# A nanobody at the helix and strands of a YggU family protein

A histidine on a helix was the landmark of this site on a YggU family protein from Aspergillaceae. In the starting complex, four aliphatic side chains from the nanobody's CDR1 and CDR3 loops gathered around it, while CDR3 made backbone hydrogen bonds with a nearby target strand. All structures, and every verdict on whether a substitution strengthened, weakened or maintained binding, came from computation rather than measurement.

Target sequence: MTTPPILRLIPAVSPKSRVASQLPRRYSLQITCNVKPNASNNREGIVNISADRVSVCVAAVPRNGEANAAASRIVAQAFKVPKSDVEVIRGLKSRDKILSIANLEIGSQSEADFIQQAHERLRKALI

Starting nanobody: EVQLVESGGGLVQPGGSLRLSCAASGRTSSILIMGWFRQAPGKGRELVASIRVDSGSTYYPDSVEGRFTISRDNAKRMVYLQMNSLRAEDTAVYYCAALALSSPTVLKTYWGQGTQVTVSS

Predicted complex (target, then binder):
């Protein structure tokens, strides 16, 4: 039984020069989601975090472009990042999707601490 | 690595009860959530219960709410699923699952091999 990880933190291209190594490392965070369309507006949001996925309900109709945009907005709000940094990268026409948050800086945190805090942000965003 | 071993499946009549057990071993300190999923023939996996390790908070979908109860015993590294008022549609292979860090940058799900539950009418 093979499923993608629920969260994966991916560093940007490794610096290979002295100048590049002085810049803050950027990350993307991939989130394995299930997106349920046609929810009422008052039930839009992150509704569950299971062992294998983050369940998101959106009010948008089940046209993948509209549901994808709504799911991206909800995730952007949970992480307090620009909506333009969040996109669906897999499953554009499926309820089972992978969303990516780009351009993350983790500061002085370890990667393990950041990914655990990312999971906690999702939990705190539960409606 | 996390290893999960389920037990307690079997054949039961409608309206009956079963208790599933899941023993966790290996790097169990990295586990954030334990859960139970089921898969009926020709269908995808469906979450039926989960429990957070840090708080004990539980979740159930509507299809099993009020009939199934997840619990855990941290000292014994065990998770249980009590299934009451079983119905034919509960027939499935039941899998224990654990959400854990597999590396500093990856949070992934570990699965047991599953245990068959059959509710015969």
């Amino acid at each position: 039984m093979t499923t993608p990880p629920i969260l994966r933190l991916i560093p940007a291209v490794s610096p290979k020069s002295r100048v590049a190594s002085q810049l803050p490392r950027r990350y993307s965070l991939q989130i394995t989601c299930n997106v349920k369309p046609n929810a009422s507006n008052n039930r839009e949001g992150i509704v569950n975090i299971s062992a294998d996925r983050v369940s998101v309900c959106v009010a948008a109709v089940p046209r993948n472009g509209e549901a994808n945009a709504a799911a991206s907005r909800i995730v952007a709000q949970a992480f307090k990042v620009p909506k333009s940094d969040v996109e669906v990268i897999r499953g554009l026409k499926s309820r089972d999707k992978i969303l990516s948050i780009a351009n993350l800086e983790i500061g002085s945190q370890s990667e393990a601490d950041f990914i655990q805090q990312a999971h906690e942000r999702l939990r705190k965003a539960l409606i | 690595e996390v290893q999960l071993v389920e037990s307690g499946g079997g054949l039961v009549q409608p309206g009956g009860s079963l208790r599933l057990s899941c023993a966790a071993s290996g790097r169990t300190s990295s586990i954030l959530i334990m859960g139970w999923f089921r898969q009926a023939p020709g269908k995808g996996r469906e979450l039926v219960a989960s429990i957070r390790v840090d708080s004990g908070s539980t979740y159930y979908p509507d299809s099993v709410e009020g009939r199934f109860t997840i619990s855990r015993d941290n000292a014994k590294r065990m998770v249980y699923l009590q299934m009451n008022s079983l119905r034919a549609e509960d027939t499935a292979v039941y899998y224990c699952a654990a959400l854990a860090l597999s590396s500093p940058t990856v949070l992934k799900t570990y699965w047991g091999q599953g245990t068959q539950v059959t509710v015969s009418s």

Numbering is sequential along each chain, not by an antibody scheme, which makes the histidine His119. Each mutant was built on and compared with the template, the best design up to that point.

## Arg52 to Asn and Val106 to Glu

Arg52 in CDR2 formed a salt bridge with target Glu120 but also lay against the like-charged Arg123. Val106 in CDR3 touched target Pro5. With both substituted, predicted affinity rose sharply, and the mutant became the template.

Glu106 kept the proline contact and added a salt bridge to target Arg8, while Asn52 only grazed the helix. Binder Asp54 also no longer sat close to target Glu120. Better charge matching probably explained the gain, though neither substitution was tested alone.

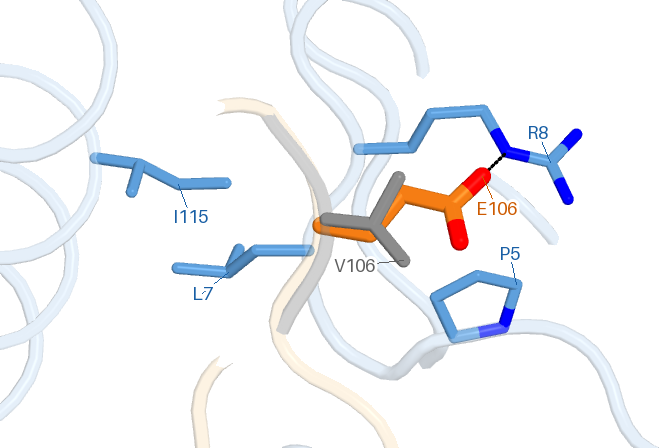
Val106 to Glu, with the old side chain in gray, the new one in orange, and target Pro5, Leu7, Arg8 and Ile115 in blue. The close-ups each come from a single predicted structure, whose polar contacts are dashed; the text goes by what most predictions agree on, which may be fewer bonds.

## Ile33 to Gly and Asn52 to Tyr

Ile33 in CDR1 spanned target Ile49, Ser50, Ala51 and His119, whereas binder Asn52 made only slight contact. This mutant ranked far lower than the template.

Tyr52 reached target His119 and Arg123, but Gly33 made no lasting contact, and binder Leu32 shifted off the histidine. The added ring apparently could not make up for the lost CDR1 packing, and may itself have been harmful.

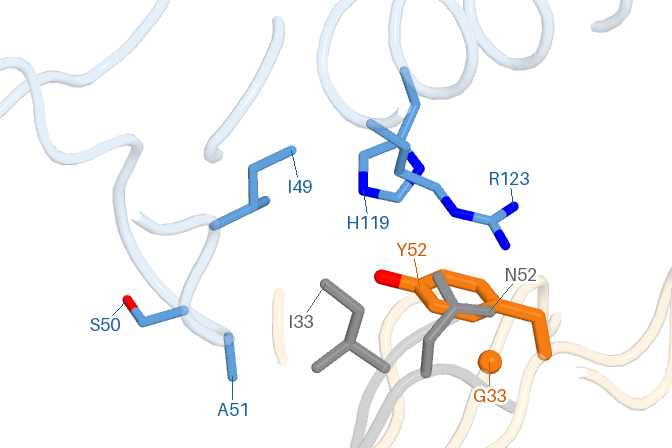
Ile33 to Gly and Asn52 to Tyr, with target Ile49, Ser50, Ala51, His119 and Arg123.

## Ile33 to Val and Glu106 to Thr

Binder Ile33, lying between target Ile49 and His119, was shortened by one carbon, and threonine replaced the glutamate paired with target Arg8. By the model, the mutant was much less likely to bind.

No reliable complex emerged. Loss of the salt bridge was a plausible cause, although the smaller residue at position 33 could have contributed.

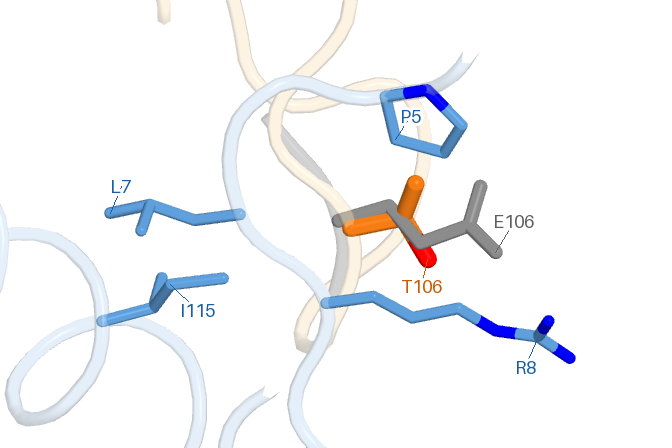
Glu106 to Thr beside target Pro5, Leu7, Arg8 and Ile115.

## Tyr59 to Ile and Leu107 to Trp

Tyr59 in CDR2 rested on target Asn48. Leu107 in CDR3 bonded through its backbone to target Ile6 and Leu7, and set its side chain among Leu7, Ile115 and His119. The double substitution was far inferior by the score.

The nanobody could not be placed with confidence. An indole may have been too bulky for the space between strand and helix, but its effect could not be separated from the loss of the tyrosine.

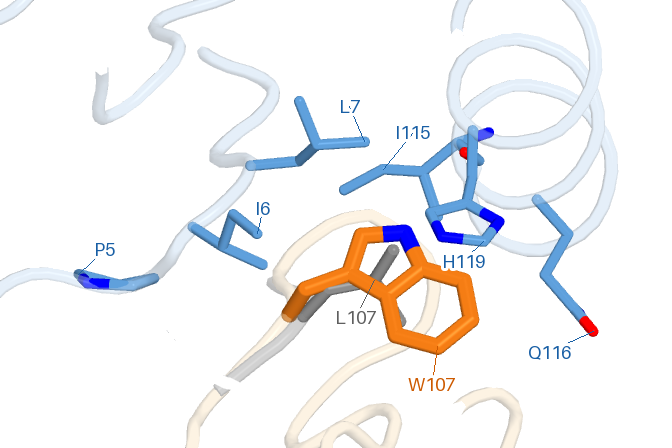
Leu107 to Trp, overlaid on the template pose among target Ile6, Leu7, Ile115 and His119.

## Leu32 to Phe and Ile33 to Leu

Both of these CDR1 residues touched target His119, and Ile33 also met the target segment from Ile49 to Ala51. Predicted affinity fell steeply.

The binding mode was left uncertain, so there were no contacts to show whether the larger ring or the shifted branch point was responsible.

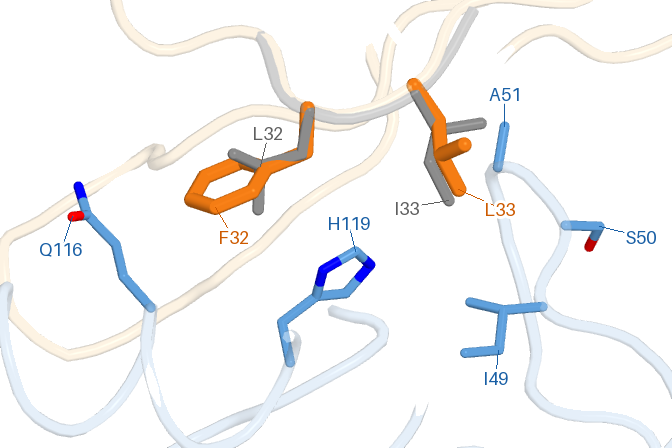
Leu32 to Phe and Ile33 to Leu, with target Ile49, Ser50, Gln116 and His119.

## Leu32 to Phe and Ile33 to Val

The same two neighbours of target His119 were substituted, now with valine at position 33. The mutant ranked higher and became the template.

Phe32 lay against target Gln116 as well as His119, Val33 retained contact with target Ser50, and binder Leu101 gained target Ile115. Only residue 33 distinguished this mutant from the preceding one, so beside Phe32, valine was clearly preferred to leucine. A compact, beta-branched residue may have left room for the ring to settle on the helix.

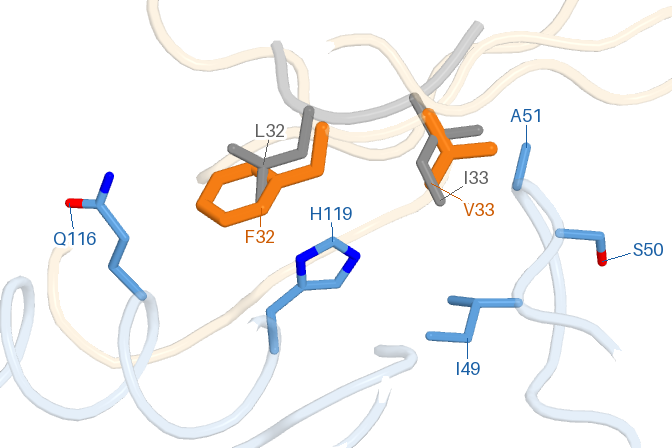
Leu32 to Phe and Ile33 to Val, with target Ile49, Ser50, Gln116 and His119.

## Thr105 to Asp

Thr105 in CDR3 made a backbone hydrogen bond with target Leu9 and nestled against that leucine and Glu111. Aspartate made binding far less likely, by the model.

No dependable pose was found. The substitution probably put a negative charge beside the target's glutamate while removing a methyl group suited to the leucine. Acidity had been acceptable one position along, where the partner was an arginine.

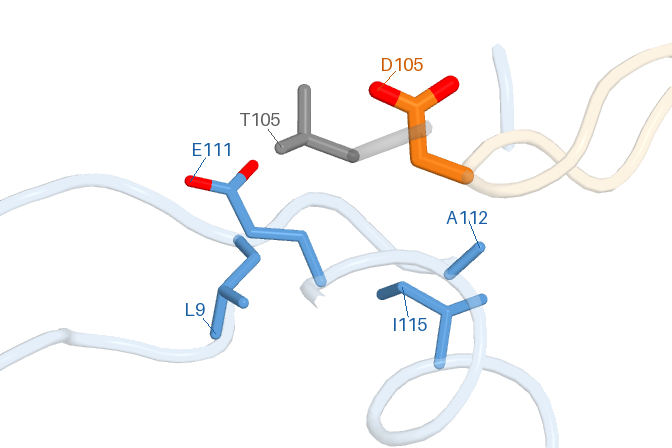
Thr105 to Asp near target Leu9, Glu111, Ala112 and Ile115.

## Phe32 to Leu and Asn52 to Tyr

Binder Phe32, which covered target Gln116 and His119, reverted to leucine, and tyrosine replaced the asparagine that skimmed the same helix. By the score, the result was greatly inferior.

Leu32 held only the histidine, and Tyr52 leaned on target His119 and Arg123. Binder Val33 and Leu47 both lost target Ser50. Both mutants carrying Tyr52 had fared badly, suggesting that its bulk disturbed nearby packing, though each had also lost side-chain volume in CDR1.

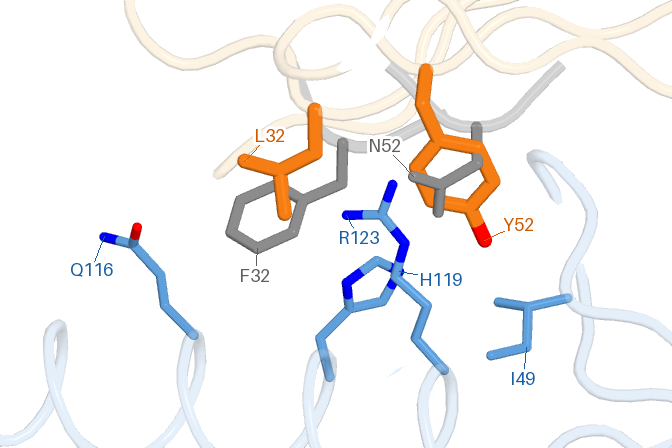
Phe32 to Leu and Asn52 to Tyr, with target Ile49, Gln116, His119 and Arg123.

## Phe32 to Asn and Tyr59 to Leu

Two aromatic binder residues were replaced: Phe32, on target Gln116 and His119, and Tyr59, on target Asn48. There was a large fall in predicted affinity.

Asn32 scarcely reached the ring's former partners, and Leu59 merely brushed target Leu126. Binder Leu101 also lost target Ile115. The smaller side chains probably covered too little surface, with the share of each unknown.

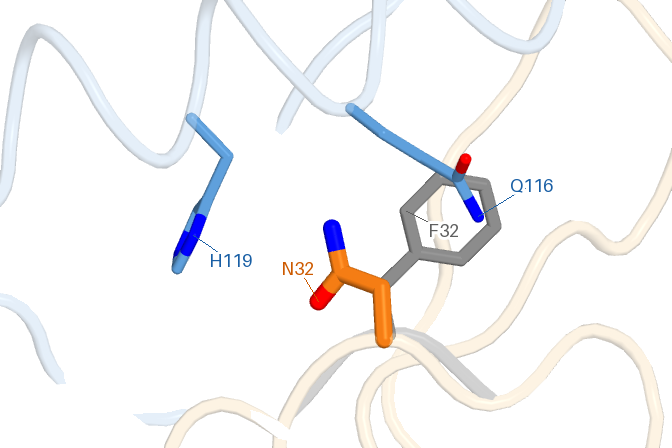
Phe32 to Asn beside target Gln116 and His119, with the template overlaid on the mutant pose.

## Ser50 to Tyr

The nanobody's own Ser50, in CDR2, lay in light contact with target Asn48, Ile49 and Ser50. The tyrosine mutant ranked far lower.

It yielded no convincing complex. One reading was that the serine's sparse contacts did not signal a cavity able to take a ring.

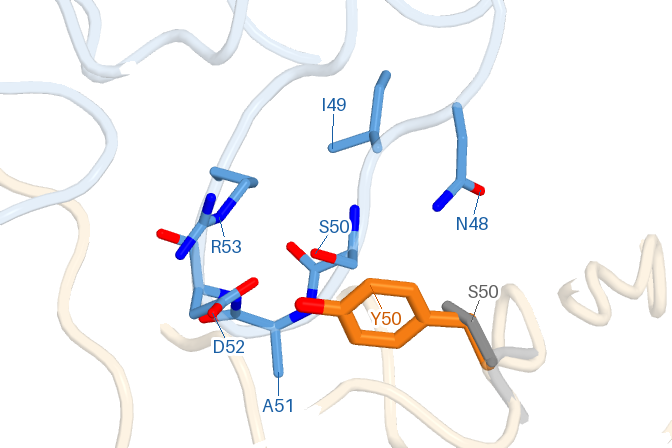
Binder Ser50 to Tyr, overlaid on the template pose beside target Asn48 through Arg53.

## Leu107 to Met

Binder Leu107 sat among target Leu7, Ile115 and His119, with its backbone bonded to the target strand. Methionine proved superior by the score and was carried forward in the template.

Met107 preserved all these interactions and also reached target Gln116, while binder Leu101 moved from target Ile115 to Gln116. The flexible, unbranched chain probably fitted the space between strand and helix better, adding reach with little change in volume.

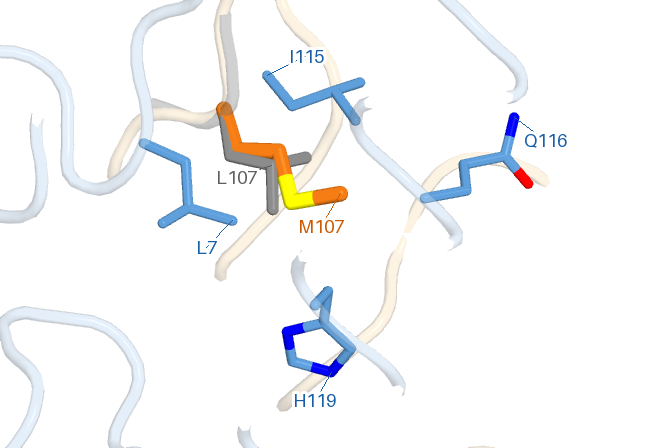
Leu107 to Met among target Leu7, Ile115, Gln116 and His119.

## Tyr59 to Leu and Ala98 to Pro

Binder Tyr59 lay on target Asn48, and Ala98, at the base of CDR3, just met target Ala51. The model judged this mutant much less likely to bind.

Its position on the target was unresolved. Proline may have distorted the base of the loop. Alternatively the tyrosine mattered, since every mutant lacking it ranked far lower, although always with a second substitution.

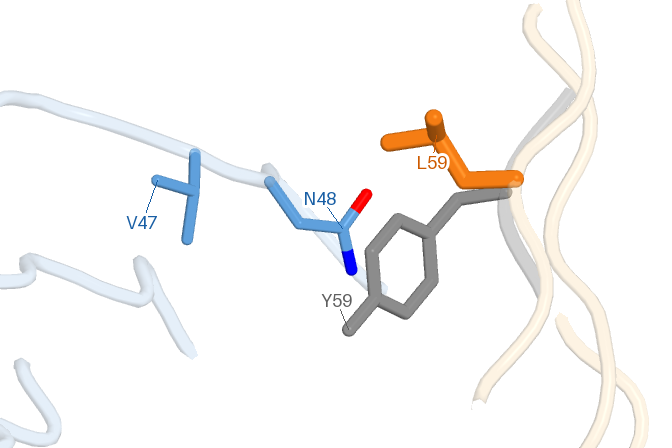
Tyr59 to Leu, overlaid on the template pose near target Val47 and Asn48.

## Leu99 to Phe and Leu101 to Trp

In CDR3, Leu99 touched target Ile6 and Ala51, and Leu101 touched target Gln116. With aromatic residues at both positions, predicted affinity fell markedly.

No trustworthy arrangement was obtained. Both side chains remained hydrophobic, so size or shape at one or both positions was the likelier difficulty.

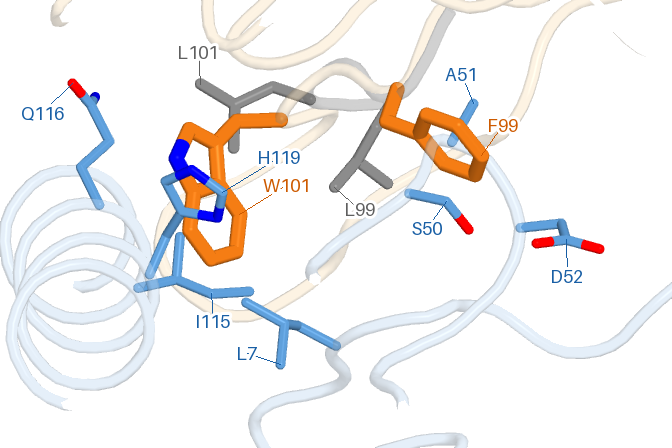
Leu99 to Phe and Leu101 to Trp, overlaid on the template pose with target Ala51, Ile115, Gln116 and His119.

## Pro104 to Gly

Pro104 in CDR3 formed a backbone hydrogen bond with target Ala112. The glycine mutant ranked lower than the template.

The hydrogen bond survived, but binder Leu101 lost target Gln116 while binder Lys108 picked up target Pro5. Proline restricts the backbone and glycine frees it, so the ring had probably helped hold the loop in its binding shape.

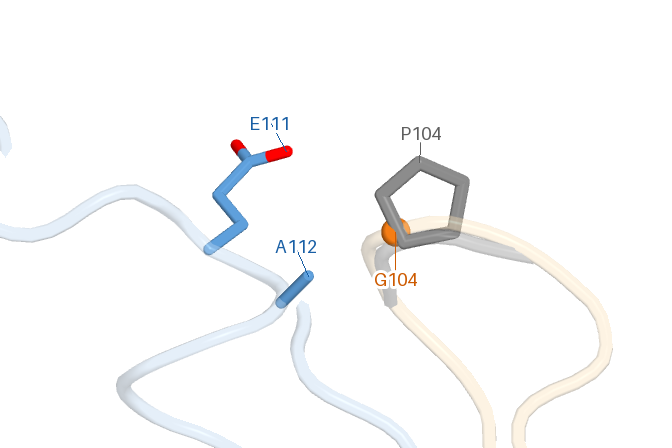
Pro104 to Gly beside target Glu111 and Ala112.

## Ser50 to Leu

Binder Ser50, at the edge of contact with target Asn48, Ile49 and Ser50, was exchanged for a medium-sized hydrophobic residue. The mutant was far inferior by the score.

As with tyrosine, no well-defined complex resulted. Crowding, loss of the serine hydroxyl, or both could have been responsible.

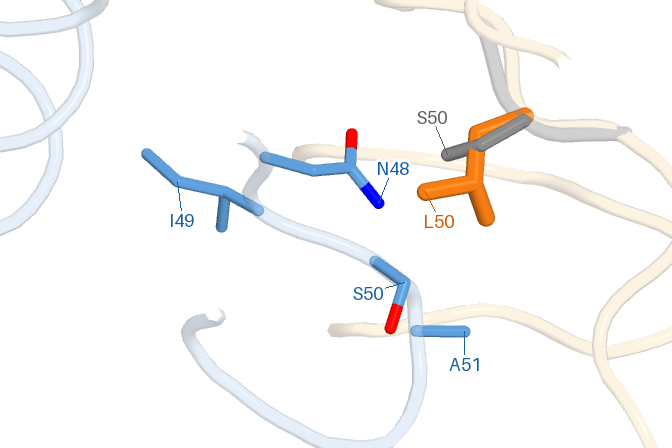
Binder Ser50 to Leu, overlaid on the template pose beside target Asn48, Ile49, Ser50 and Ala51.

## Ser50 to Ala

Alanine removed only the hydroxyl from binder Ser50, next to the same target strand. Binding became far less likely, by the model.

The pose was again uncertain, and bulk alone could no longer explain the results at this position. The hydroxyl may have supported a local polar interaction or the shape of CDR2, but the serine's slight contacts did not reveal why it mattered.

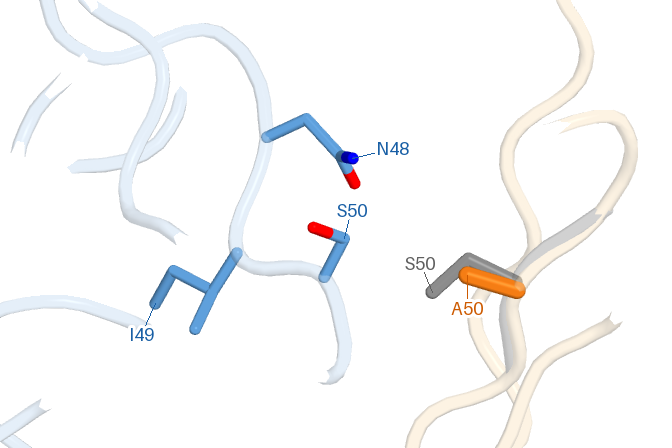
Binder Ser50 to Ala, overlaid on the template pose beside target Asn48, Ile49 and Ser50.

## Leu99 to Arg and Leu101 to Phe

Binder Leu99, against target Ile6 and Ala51, took a positive charge, and Leu101, against target Gln116, took a ring. Predicted affinity fell far below that of the template.

Modelling gave no credible pose. Burying a guanidinium group against nonpolar residues would be costly, though the phenylalanine could also have interfered.

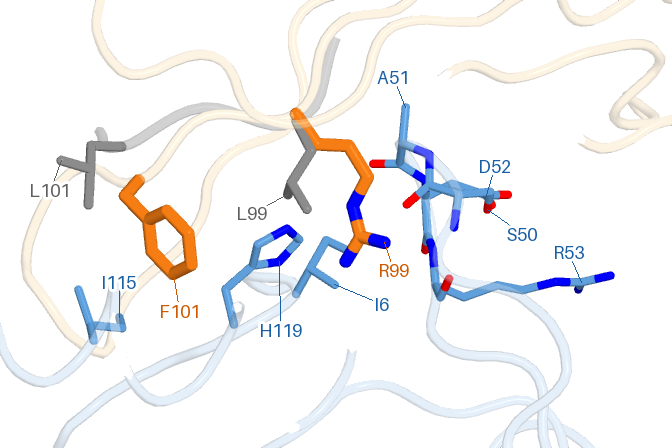
Leu99 to Arg and Leu101 to Phe, overlaid on the template pose with target Ile6, Ala51, Ile115 and His119.

## Leu99 to Ile

Binder Leu99 was exchanged for its isomer, keeping the same volume beside target Ile6 and Ala51. This mutant ranked much lower.

It could not be positioned reliably. Moving the branch nearer the backbone may have spoiled the fit or altered the loop. A need for leucine's particular shape would also agree with the phenylalanine and arginine results.

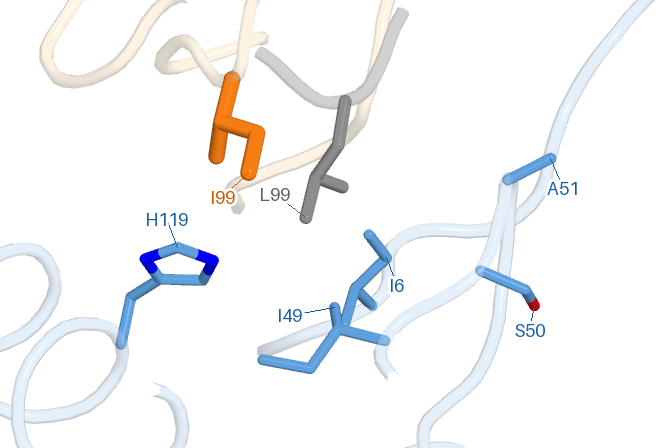
Leu99 to Ile among target Ile6, Ile49, Ser50, Ala51 and His119.

## The resulting nanobody

The best design was the template established by Leu107 to Met, which also carried Leu32 to Phe, Ile33 to Val, Arg52 to Asn and Val106 to Glu. It ranked far higher than the starting nanobody, and its interface was predicted with confidence.

Final sequence: EVQLVESGGGLVQPGGSLRLSCAASGRTSSIFVMGWFRQAPGKGRELVASINVDSGSTYYPDSVEGRFTISRDNAKRMVYLQMNSLRAEDTAVYYCAALALSSPTEMKTYWGQGTQVTVSS

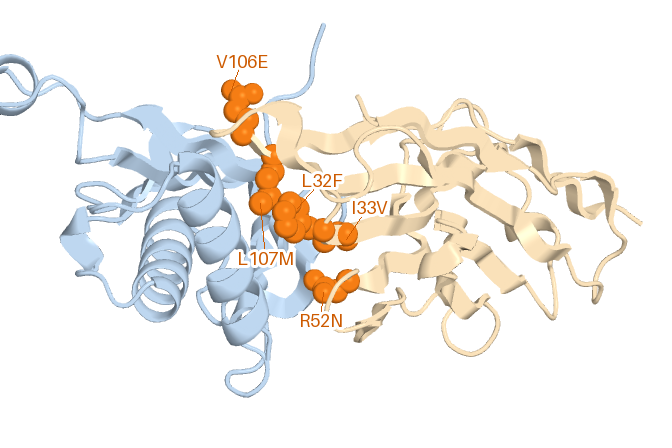
The whole final complex, with the target in pale blue, the nanobody in pale orange and the side chains that differ from the start as orange spheres.

## What the target asked of a binder

The predictions favored a CDR3 held by backbone hydrogen bonds from binder positions 104, 105 and 107 to target Ala112, Leu9, Ile6 and Leu7. Along that loop they preferred leucine at 99, a rigid proline at 104, an uncharged threonine at 105, an acid at 106 facing target Arg8, and a flexible methionine at 107.

Around target His119, the favored arrangement paired an aromatic ring at binder position 32 with a small beta-branched residue at 33, and placed a modest, neutral side chain at 52 beside target Arg123. Binder Ser50 and Tyr59 were best retained near target Asn48, while binder Phe37, Leu47 and Thr109, which were never varied, covered target Ser50 to Asp52.

Single substitutions argued against an acid at binder position 105, glycine at 104, isoleucine at 99, and both larger and smaller replacements for Ser50. Paired substitutions disfavored leucine at 33 beside Phe32 and, less conclusively, glycine at 33 and aromatic bulk at 52, 99, 101 or 107. Overall, the predicted gains came with matched charges and small adjustments of shape around backbone hydrogen bonds that were already in place.